# Fitting a minibinder to the histidine phosphotransferase ChpT

The starting design was a helical minibinder of 91 residues, lying across a largely helical surface of its target, a histidine phosphotransferase ChpT C-terminal domain-containing protein from Rhodospirillales. All structures and binding effects here were computed rather than measured, and could be mistaken.

Target sequence: MEISIDLRVAELLASRLCHDLVGPIGAVGNGLELLADDEFGMADDAMQLTENSARQASAILQFFRLAYGMAGARVGSDLSELRNLTAALLTSSKSELDWPTVQAPEGTPDGAGKMILNMVALAHEALPRGGKLSVAVSGGQGKCEMVVTAAGQDAHLRPETLAGLDSEVDVGALSPRGVHSYFTRMVAKRLGSDLEIDTPGEDSLRLRVVAAAE

Starting binder: MKKSFEDVFFFLVKRMAKFLGEEEREELFEEAEEVYEIVKEEFEELLKLKDAAEIRREANRIINEEFEDSPFADQLAELVAMAIIPEKKNR

In silico complex, binder last:
């Protein structure tokens, strides 16, 4: 299914990437400058700051490549790289990752990896105080079912995120916070599906996409 | 030179700012001032923690609770931890 997007969506995604990278990149520079000119005797801390910030920037860049870029369209039958990236993105939060099975079901379509990462990022936005993020991918009857669940104190989607999920959304009114949810919905549509969201309990959110197997 | 937590923290923030554009610098300094006030109120409790790893985790929790969508929250938490360690050794 061919999906076109407005130039504004591309601009918002670029702005979001810049927003996410500016902190870690600044901190890498800080650490390197402290190593070169150590006024406070902080060389060990500067190395740690540099390393932590570089790892964070790398994880953000990998997420952008796979979730928003072309690389995600070709994720194969082993989802372990997606699980590793998800774990890396959760490192600064106190969220537990429950993703026990990384072998993709037979017939998992191209683009499932991109779909799953977009769902994970959306679910993670719903955990302001951390919690548990669960991923399950199953197959059968010519279908691939992808389910992501977020559970934790005060789990909810922000108004800007909900706005991007609205089928009648005005793209001209999208914000940087809303663009991810909009893009997630568009990725689901490209798979010939819809992003389903429900609240199976208090303090929980469940995301579901069912696509045709290939 | 022996400097307060305030002196060391804002020194680190200023160095980080050198690598940012003007708008991002303004945002960083605004958030850093808010982080400083939050940390100042929690300062004695942070000093009671066993080591730098615990201080970093608690600072990260406090700061990210206040600044959920900040591009700087994780880094500011790191800078807080770095600036607290000299003060902890002096006690």
């Amino acid at each position: 299914m061919e999906i076109s997007i407005d130039l504004r969506v591309a601009e918002l995604l670029a702005s979001r990437l810049c927003h996410d990278l500016v902190g870690p990149i600044g901190a890498v520079g800080n650490g390197l400058e402290l190593l070169a000119d150590d006024e406070f005797g902080m060389a060990d801390d500067a190395m740690q700051l540099t390393e932590n910030s570089a790892r964070q920037a790398s994880a953000i860049l990998q997420f952008f490549r796979l979730a928003y870029g072309m690389a995600g369209a070709r994720v194969g039958s082993d989802l372990s790289e997606l699980r590793n990236l998800t774990a890396a993105l959760l490192t600064s939060s106190k969220s537990e990752l429950d993703w026990p099975t990384v072998q993709a079901p037979e017939g998992t379509p191209d683009g499932a990896g991109k779909m799953i990462l977009n769902m994970v990022a959306l679910a993670h936005e719903a955990l302001p105080r951390g919690g548990k993020l669960s991923v399950a991918v199953s197959g059968g009857q010519g279908k691939c079912e992808m389910v992501v669940t977020a559970a934790g104190q005060d789990a909810h989607l922000r108004p800007e995120t909900l706005a991007g999920l609205d089928s009648e959304v005005d793209v001209g009114a999208l914000s940087p916070r809303g663009v991810h949810s909009y893009f997630t919905r568009m990725v689901a549509k490209r798979l010939g599906s819809d992003l389903e969201i429900d609240t199976p309990g208090e303090d929980s959110l469940r995301l579901r996409v069912v696509a045709a197997a290939e | 030179m022996k400097k307060s937590f305030e002196d060391v923290f804002f020194f680190l923030v200023k160095r980080m700012a050198k690598f940012l554009g003007e708008e991002e610098r303004e945002e960083l300094f605004e958030e850093a001032e808010e982080v400083y006030e939050i940390v100042k109120e929690e300062f004695e409790e942070l000093l009671k923690l066993k080591d730098a790893a615990e201080i970093r985790r608690e600072a990260n929790r406090i700061i990210n609770e206040e600044f959920e969508d900040s591009p700087f929250a994780d880094q500011l938490a790191e800078l807080v931890a770095m600036a607290i360690i000299p003060e902890k050794k002096n006690r």

The binder's first helix ran along the target from G23 to F40, with binder R15 and K18 meeting acidic side chains. The binder's loop residues L20, P71 and F72 gathered around target V22. Helix 4 rested against target P24, L49 and Q56, while helix 3 and the following loop faced target R129, R158 and R177. Below, residues belong to the binder unless marked as the target's.

## Helix 1 and the loops around target V22

F19→H/E24→W/N60→Y was predicted to favor complex formation, and this mutant became the parent sequence, the base for further replacements. H19 kept the phenylalanine's contacts and added hydrogen bonds to target E33 and the backbone of target G29. In helix 2, the broad W24 ring covered target H19 as well as V22. In helix 3, Y60 lay against target S92 and S93, where asparagine had only grazed the former. Any of these could have contributed.

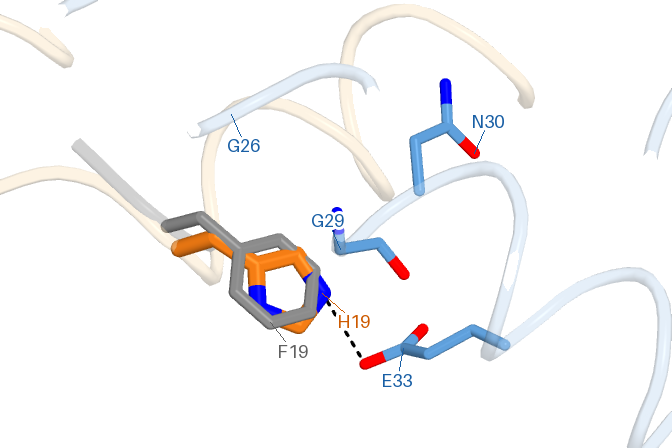
F19→H is shown with the old side chain in gray, the new one in orange, and target G26, G29, N30 and E33 in blue. Only one of the repeated predictions is pictured each time, with dashes for its possible hydrogen bonds; a bond that most other predictions lack is treated as absent in the text.

D69→K/F72→N/E78→D made the binder bind far worse in the prediction, leaving no reliable bound arrangement. D69 had sat against target R177, where lysine would bring like charges together. F72 had covered target V22 and G23, a nonpolar patch poorly suited to asparagine. Either mismatch was a plausible cause.

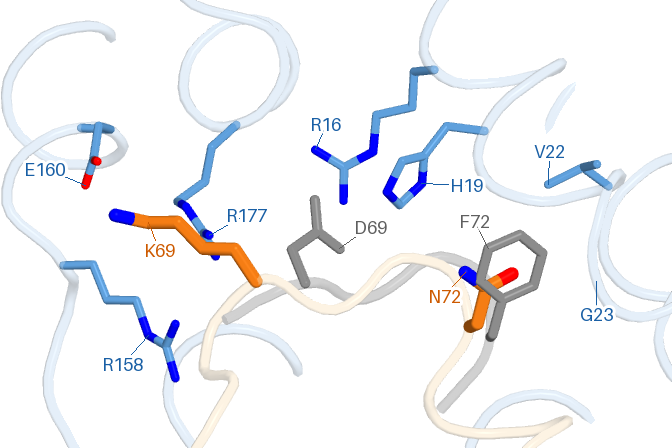
D69→K/F72→N is laid onto the earlier design's pose, near target H19, V22, G23 and R177.

With R15→Q/L20→Q/E68→D in place, the binder was predicted to fall far short of the parent sequence, and it could not be placed with confidence. Glutamine lacked the charge behind R15's salt bridges to target E33 and D37, and was a more polar neighbor than L20 for target V22. Aspartate shortened the side chain that had paired with target R158 and R177.

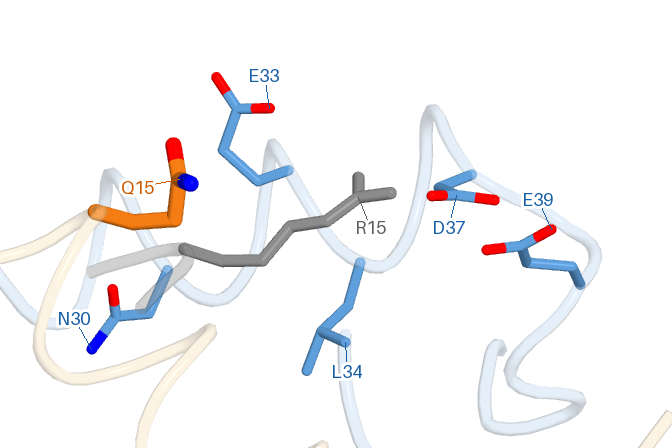
R15→Q is shown beside target E33, L34, D37 and E39.

For the H19→F/Y60→H/E78→D mutant, expected binding was on par with that of the parent sequence, which was retained. Position 19 lost its hydrogen bonds and position 60 its steady contacts, while D78 still touched target L49. This hinted, without proving it, that W24 mattered in the earlier gain and that E78→D was not the main cause of the loss it had accompanied.

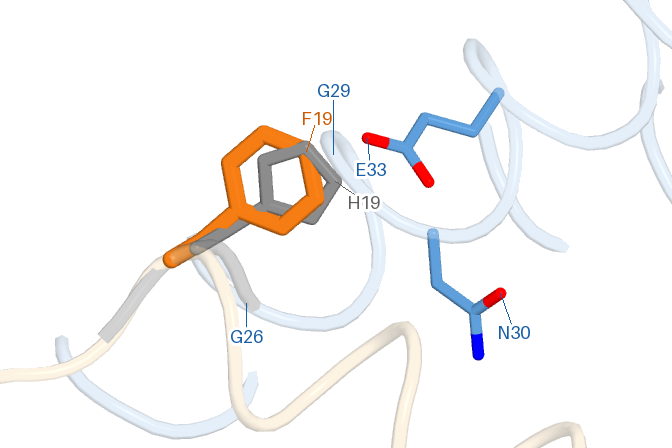
H19→F is shown beside target G29 and E33.

## The flanks near target F40 and K94

The binder with R57→F/S70→T/F72→L was predicted to underperform the parent sequence by a wide margin. R57 had sat near the like charge of target K94, and S70 had only brushed target H19, so neither looked like an anchor. Suspicion fell on losing the F72 ring over target V22 and G23, though no dependable structure emerged to check this.

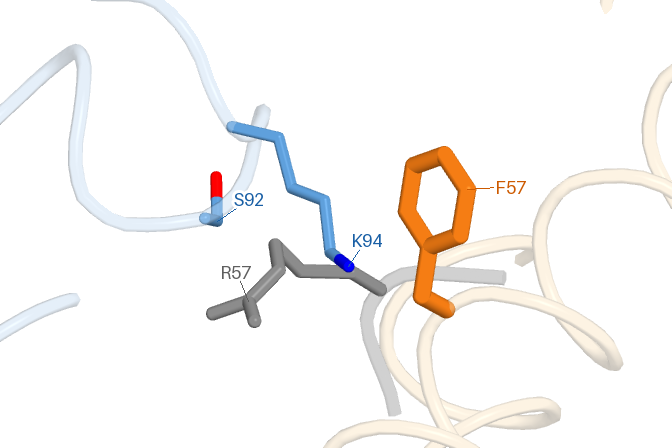
R57→F is shown with target S92 and K94.

Relative to the parent sequence, F11→Y/E68→P/D74→V gave an equivalent predicted binder and was not kept. Y11 extended its contacts beyond target F40 to L34 and E39, hydrogen-bonding to the latter. P68 gave up salt bridges to target R158 and R177 but removed a negative charge near target E160. V74 lost the hydrogen bonds to target Q56 and S92. These effects may have canceled, or each may have been small.

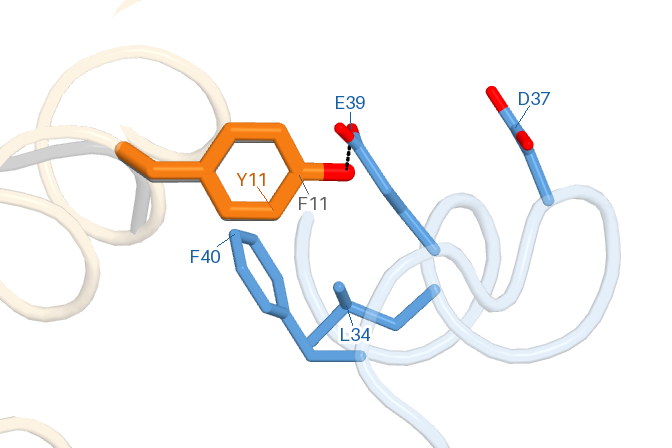
F11→Y is shown among target L34, D37, E39 and F40.

F11→S/R57→D/E68→P likely favored complex formation, according to the prediction, and became the parent sequence. S11 still touched target F40, and P68 still touched target R158. D57 put an acid in place of a positive charge beside target K94, although no salt bridge formed. Elsewhere, K3 and R15 gained salt bridges to target E39. Those pairings, or reduced repulsion near target K94 and E160, could explain the gain.

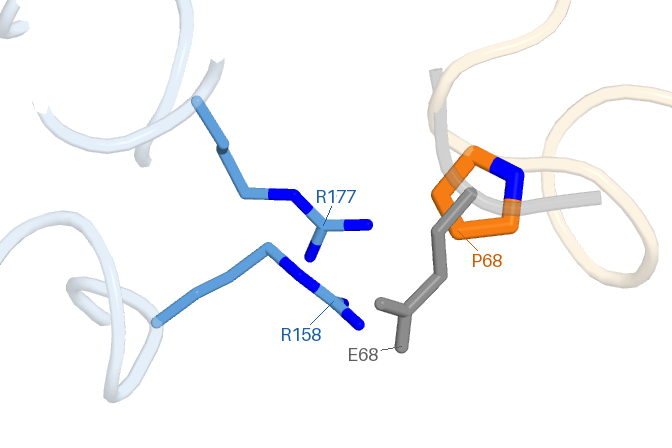
E68→P is shown with target R158 and R177.

V8→D/R15→H/H19→S/L79→Y made the modelled binding worse. Both D8 and the unchanged S11 lost contact with target F40. H15 lacked arginine's salt bridges, and S19 lacked histidine's hydrogen bonds. A new hydrogen bond from Y79 to target N30 apparently could not offset the looser hold of helix 1.

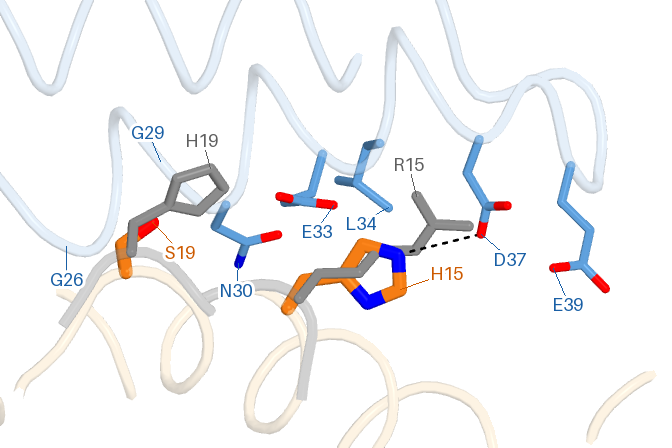
R15→H/H19→S is shown along target G29, N30, E33, D37 and E39.

With R61→D/N64→M/E65→D/D74→I in place, the binder outperformed the parent sequence in the prediction and succeeded it. R61 had made no lasting contact, whereas D61 formed a salt bridge with target K94. D65 preserved the bridge to target R129, and M64, like the asparagine, only skimmed target P128. I74 traded a hydrogen bond to target S92 for simple packing. Better charge matching was an attractive explanation, but no mutant isolated it.

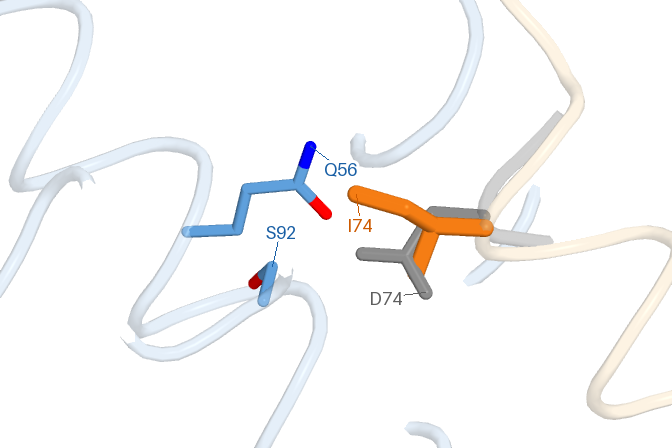
D74→I is shown with target Q56 and S92.

## Along the target helix from H19 to L34

For the L12→K/H19→N/P68→R mutant, expected binding was far weaker than the parent sequence's, and no trustworthy pose was found. Lysine put a charge where L12 had nestled against target L34, and arginine put a positive charge beside target R158. H19's hydrogen bond to target G29 was also at risk, although its loss had been tolerated before.

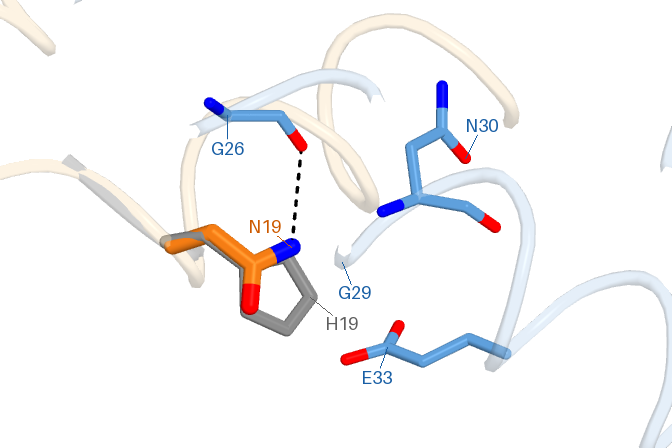
H19→N is shown beside target G26, G29, N30 and E33.

The binder with M16→L/D65→N/F72→R fell far below the parent sequence in predicted binding. L16 kept target G26 and reached A27, but lost methionine's contacts with target G23 and N30. N65 reduced the salt bridge with target R129 to a hydrogen bond. R72 left target V22 and G23, and neighboring D69 and P71 also lost contacts, suggesting that the phenylalanine helped seat the whole loop.

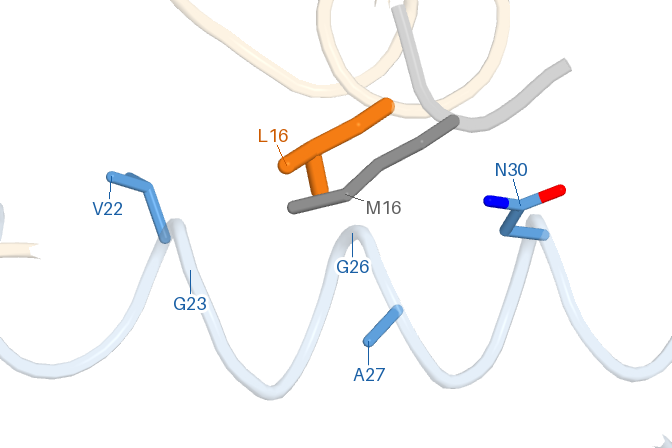
M16→L is shown against target G23, G26, A27 and N30.

Relative to the parent sequence, R15→H/P71→N/Q75→Y/M82→L produced a much poorer predicted binder. H15 again made no salt bridges. N71 exchanged contact with target V22 for a hydrogen bond to target R177. In helix 4, Y75 lost the hydrogen bond to target Q56, and L82 no longer reached target L49. With losses so widespread, no single replacement could be blamed.

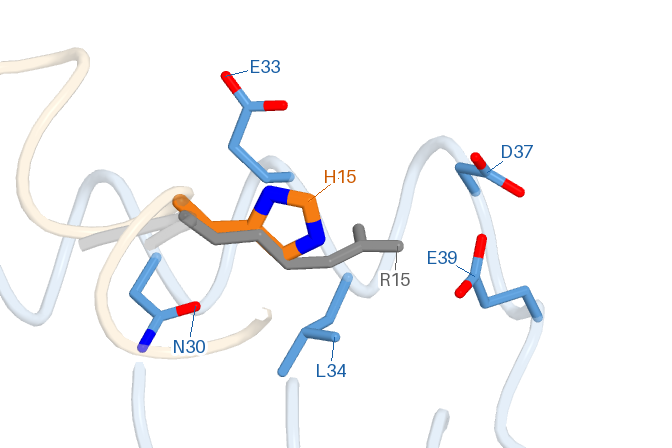
R15→H is shown with target N30, E33, D37 and E39.

V8→I/D61→E/F72→S was predicted to strongly disfavor complex formation. I8 still met target F40, but E61 lost the salt bridge to target K94 despite keeping its charge. The small, polar S72 scarcely reached target G23, and D69 again lost its backbone hydrogen bond to target H19. This fitted the idea that the loop depended on a large nonpolar ring.

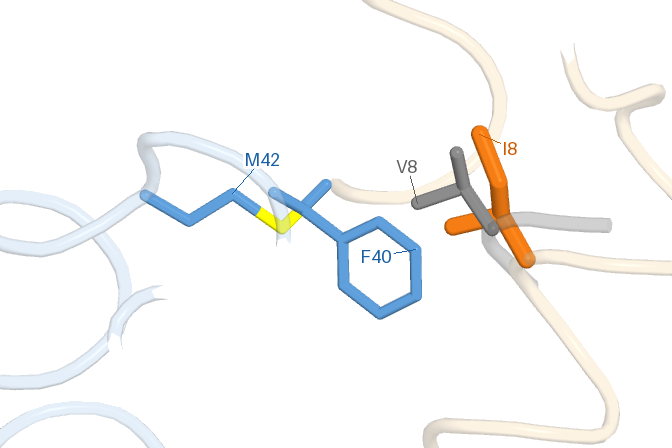
V8→I is shown with target F40 and M42.

W24→Y/I38→A/I74→V made the binder bind worse in the computation. Y24 still touched target H19 and V22, V74 still touched target S92, and position 38 had no steady target contact before or after. The contacts therefore did not explain the decline.

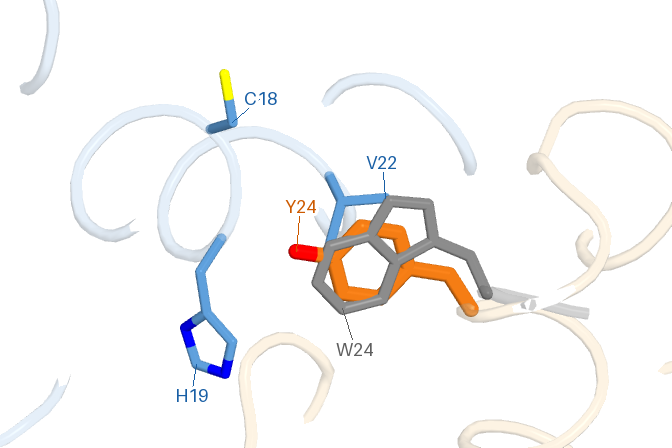
W24→Y is shown beside target C18, H19 and V22.

With V8→E/L12→F/M16→V/P71→E in place, the binder was predicted to greatly underperform the parent sequence, and it shifted on the target. E8 lost target F40, F12 lost target L34, and V16 met target V22 instead of G23, G26 and N30. K3 and S11 also came away from target F40. E71 left target V22 and gained a salt bridge to target R177, apparently too little to repay the lost packing.

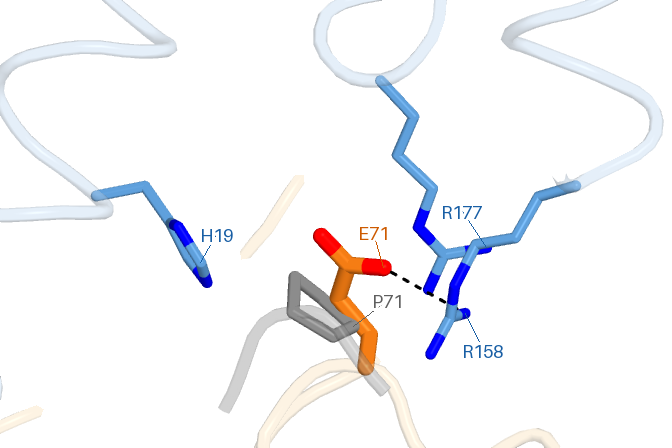
P71→E is shown near target H19, R158 and R177, with the old binder laid onto the new pose.

## The acidic patch at target E33, D37 and E39

For the R15→K/L20→E/I74→V mutant, binding was expected to be far weaker than the parent sequence's, and no convincing complex emerged. Lysine kept the charge but lacked the reach and forked tip of R15, which had bridged to target D37 and E39. E20 put an acid where leucine had touched target V22, and V74 trimmed the side chain beside target S92.

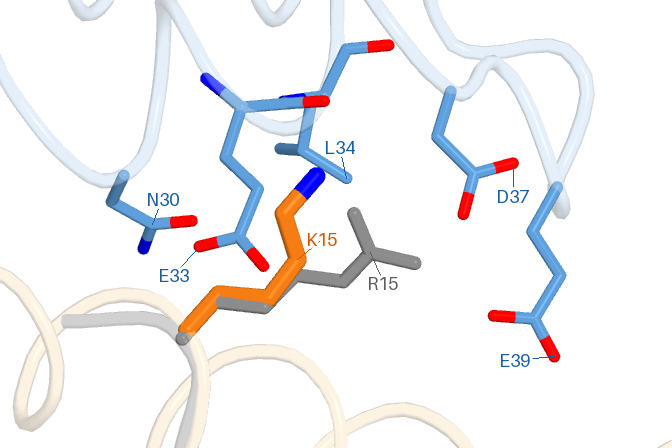
R15→K is laid onto the earlier design's pose, near target E33, D37 and E39.

The binder with V8→M/R15→K/M82→V was predicted to trail the parent sequence by a large margin. M8 added contact with target M42, while V82 met that residue instead of target D45 and L49. K15 lay against target N30, E33 and L34 without forming salt bridges. Positive charge alone thus seemed insufficient there, although the shortened side chain at position 82 may have shared the blame.

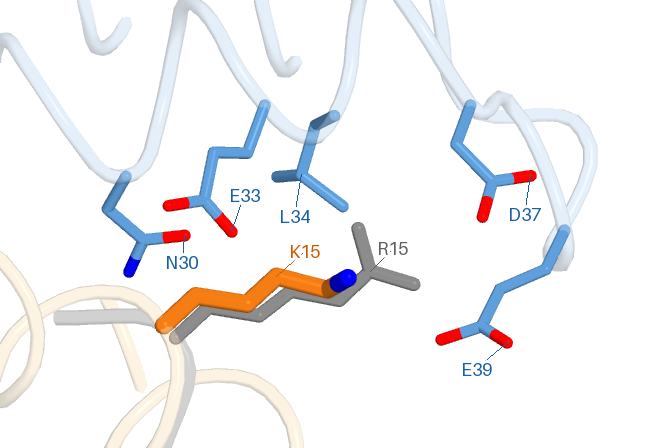
R15→K is shown among target N30, E33, L34, D37 and E39.

## The whole interface

The best design combined F19→H/E24→W/N60→Y, F11→S/R57→D/E68→P and R61→D/N64→M/E65→D/D74→I. Its predicted binding was far better than the starting design's, and its interface was modelled with confidence.

Final binder: MKKSFEDVFFSLVKRMAKHLGEEWREELFEEAEEVYEIVKEEFEELLKLKDAAEIRDEAYDIIMDEFPDSPFAIQLAELVAMAIIPEKKNR

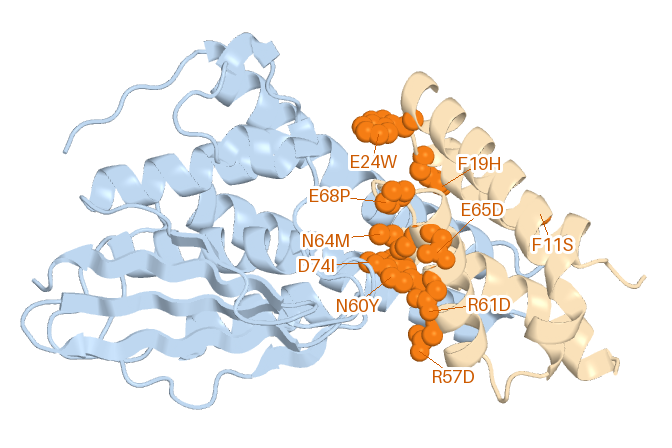
The final complex is shown with the target in pale blue, the binder in pale orange, and side chains that differ from the start as orange spheres.

The predictions favored a nonpolar cover over the target helix from H19 to L34, supplied by L12, M16, L20, W24, P71 and F72. Target glycines leave that helix's backbone exposed, which probably suits large side chains that can lie across it. V8 against target F40, M82 against target L49, and the hydrogen bond from Q75 to target Q56 extended the interface.

Around this core, the predictions favored complementary charges: arginine at position 15 for the target's acidic patch, and aspartates at 61, 65 and 69 for target K94, R129 and R177. Positions 11, 19, 60 and 74 accepted more than one kind of side chain.

Because replacements always came in groups, the cautions remain inferences. Every mutant that replaced F72 or R15 had weaker predicted binding, even with leucine or lysine as the respective substitute. The predictions also argued against charges at nonpolar positions 8, 12 and 20, shorter side chains at 16 and 82, and positive charges at 68 and 69, opposite the target's arginines.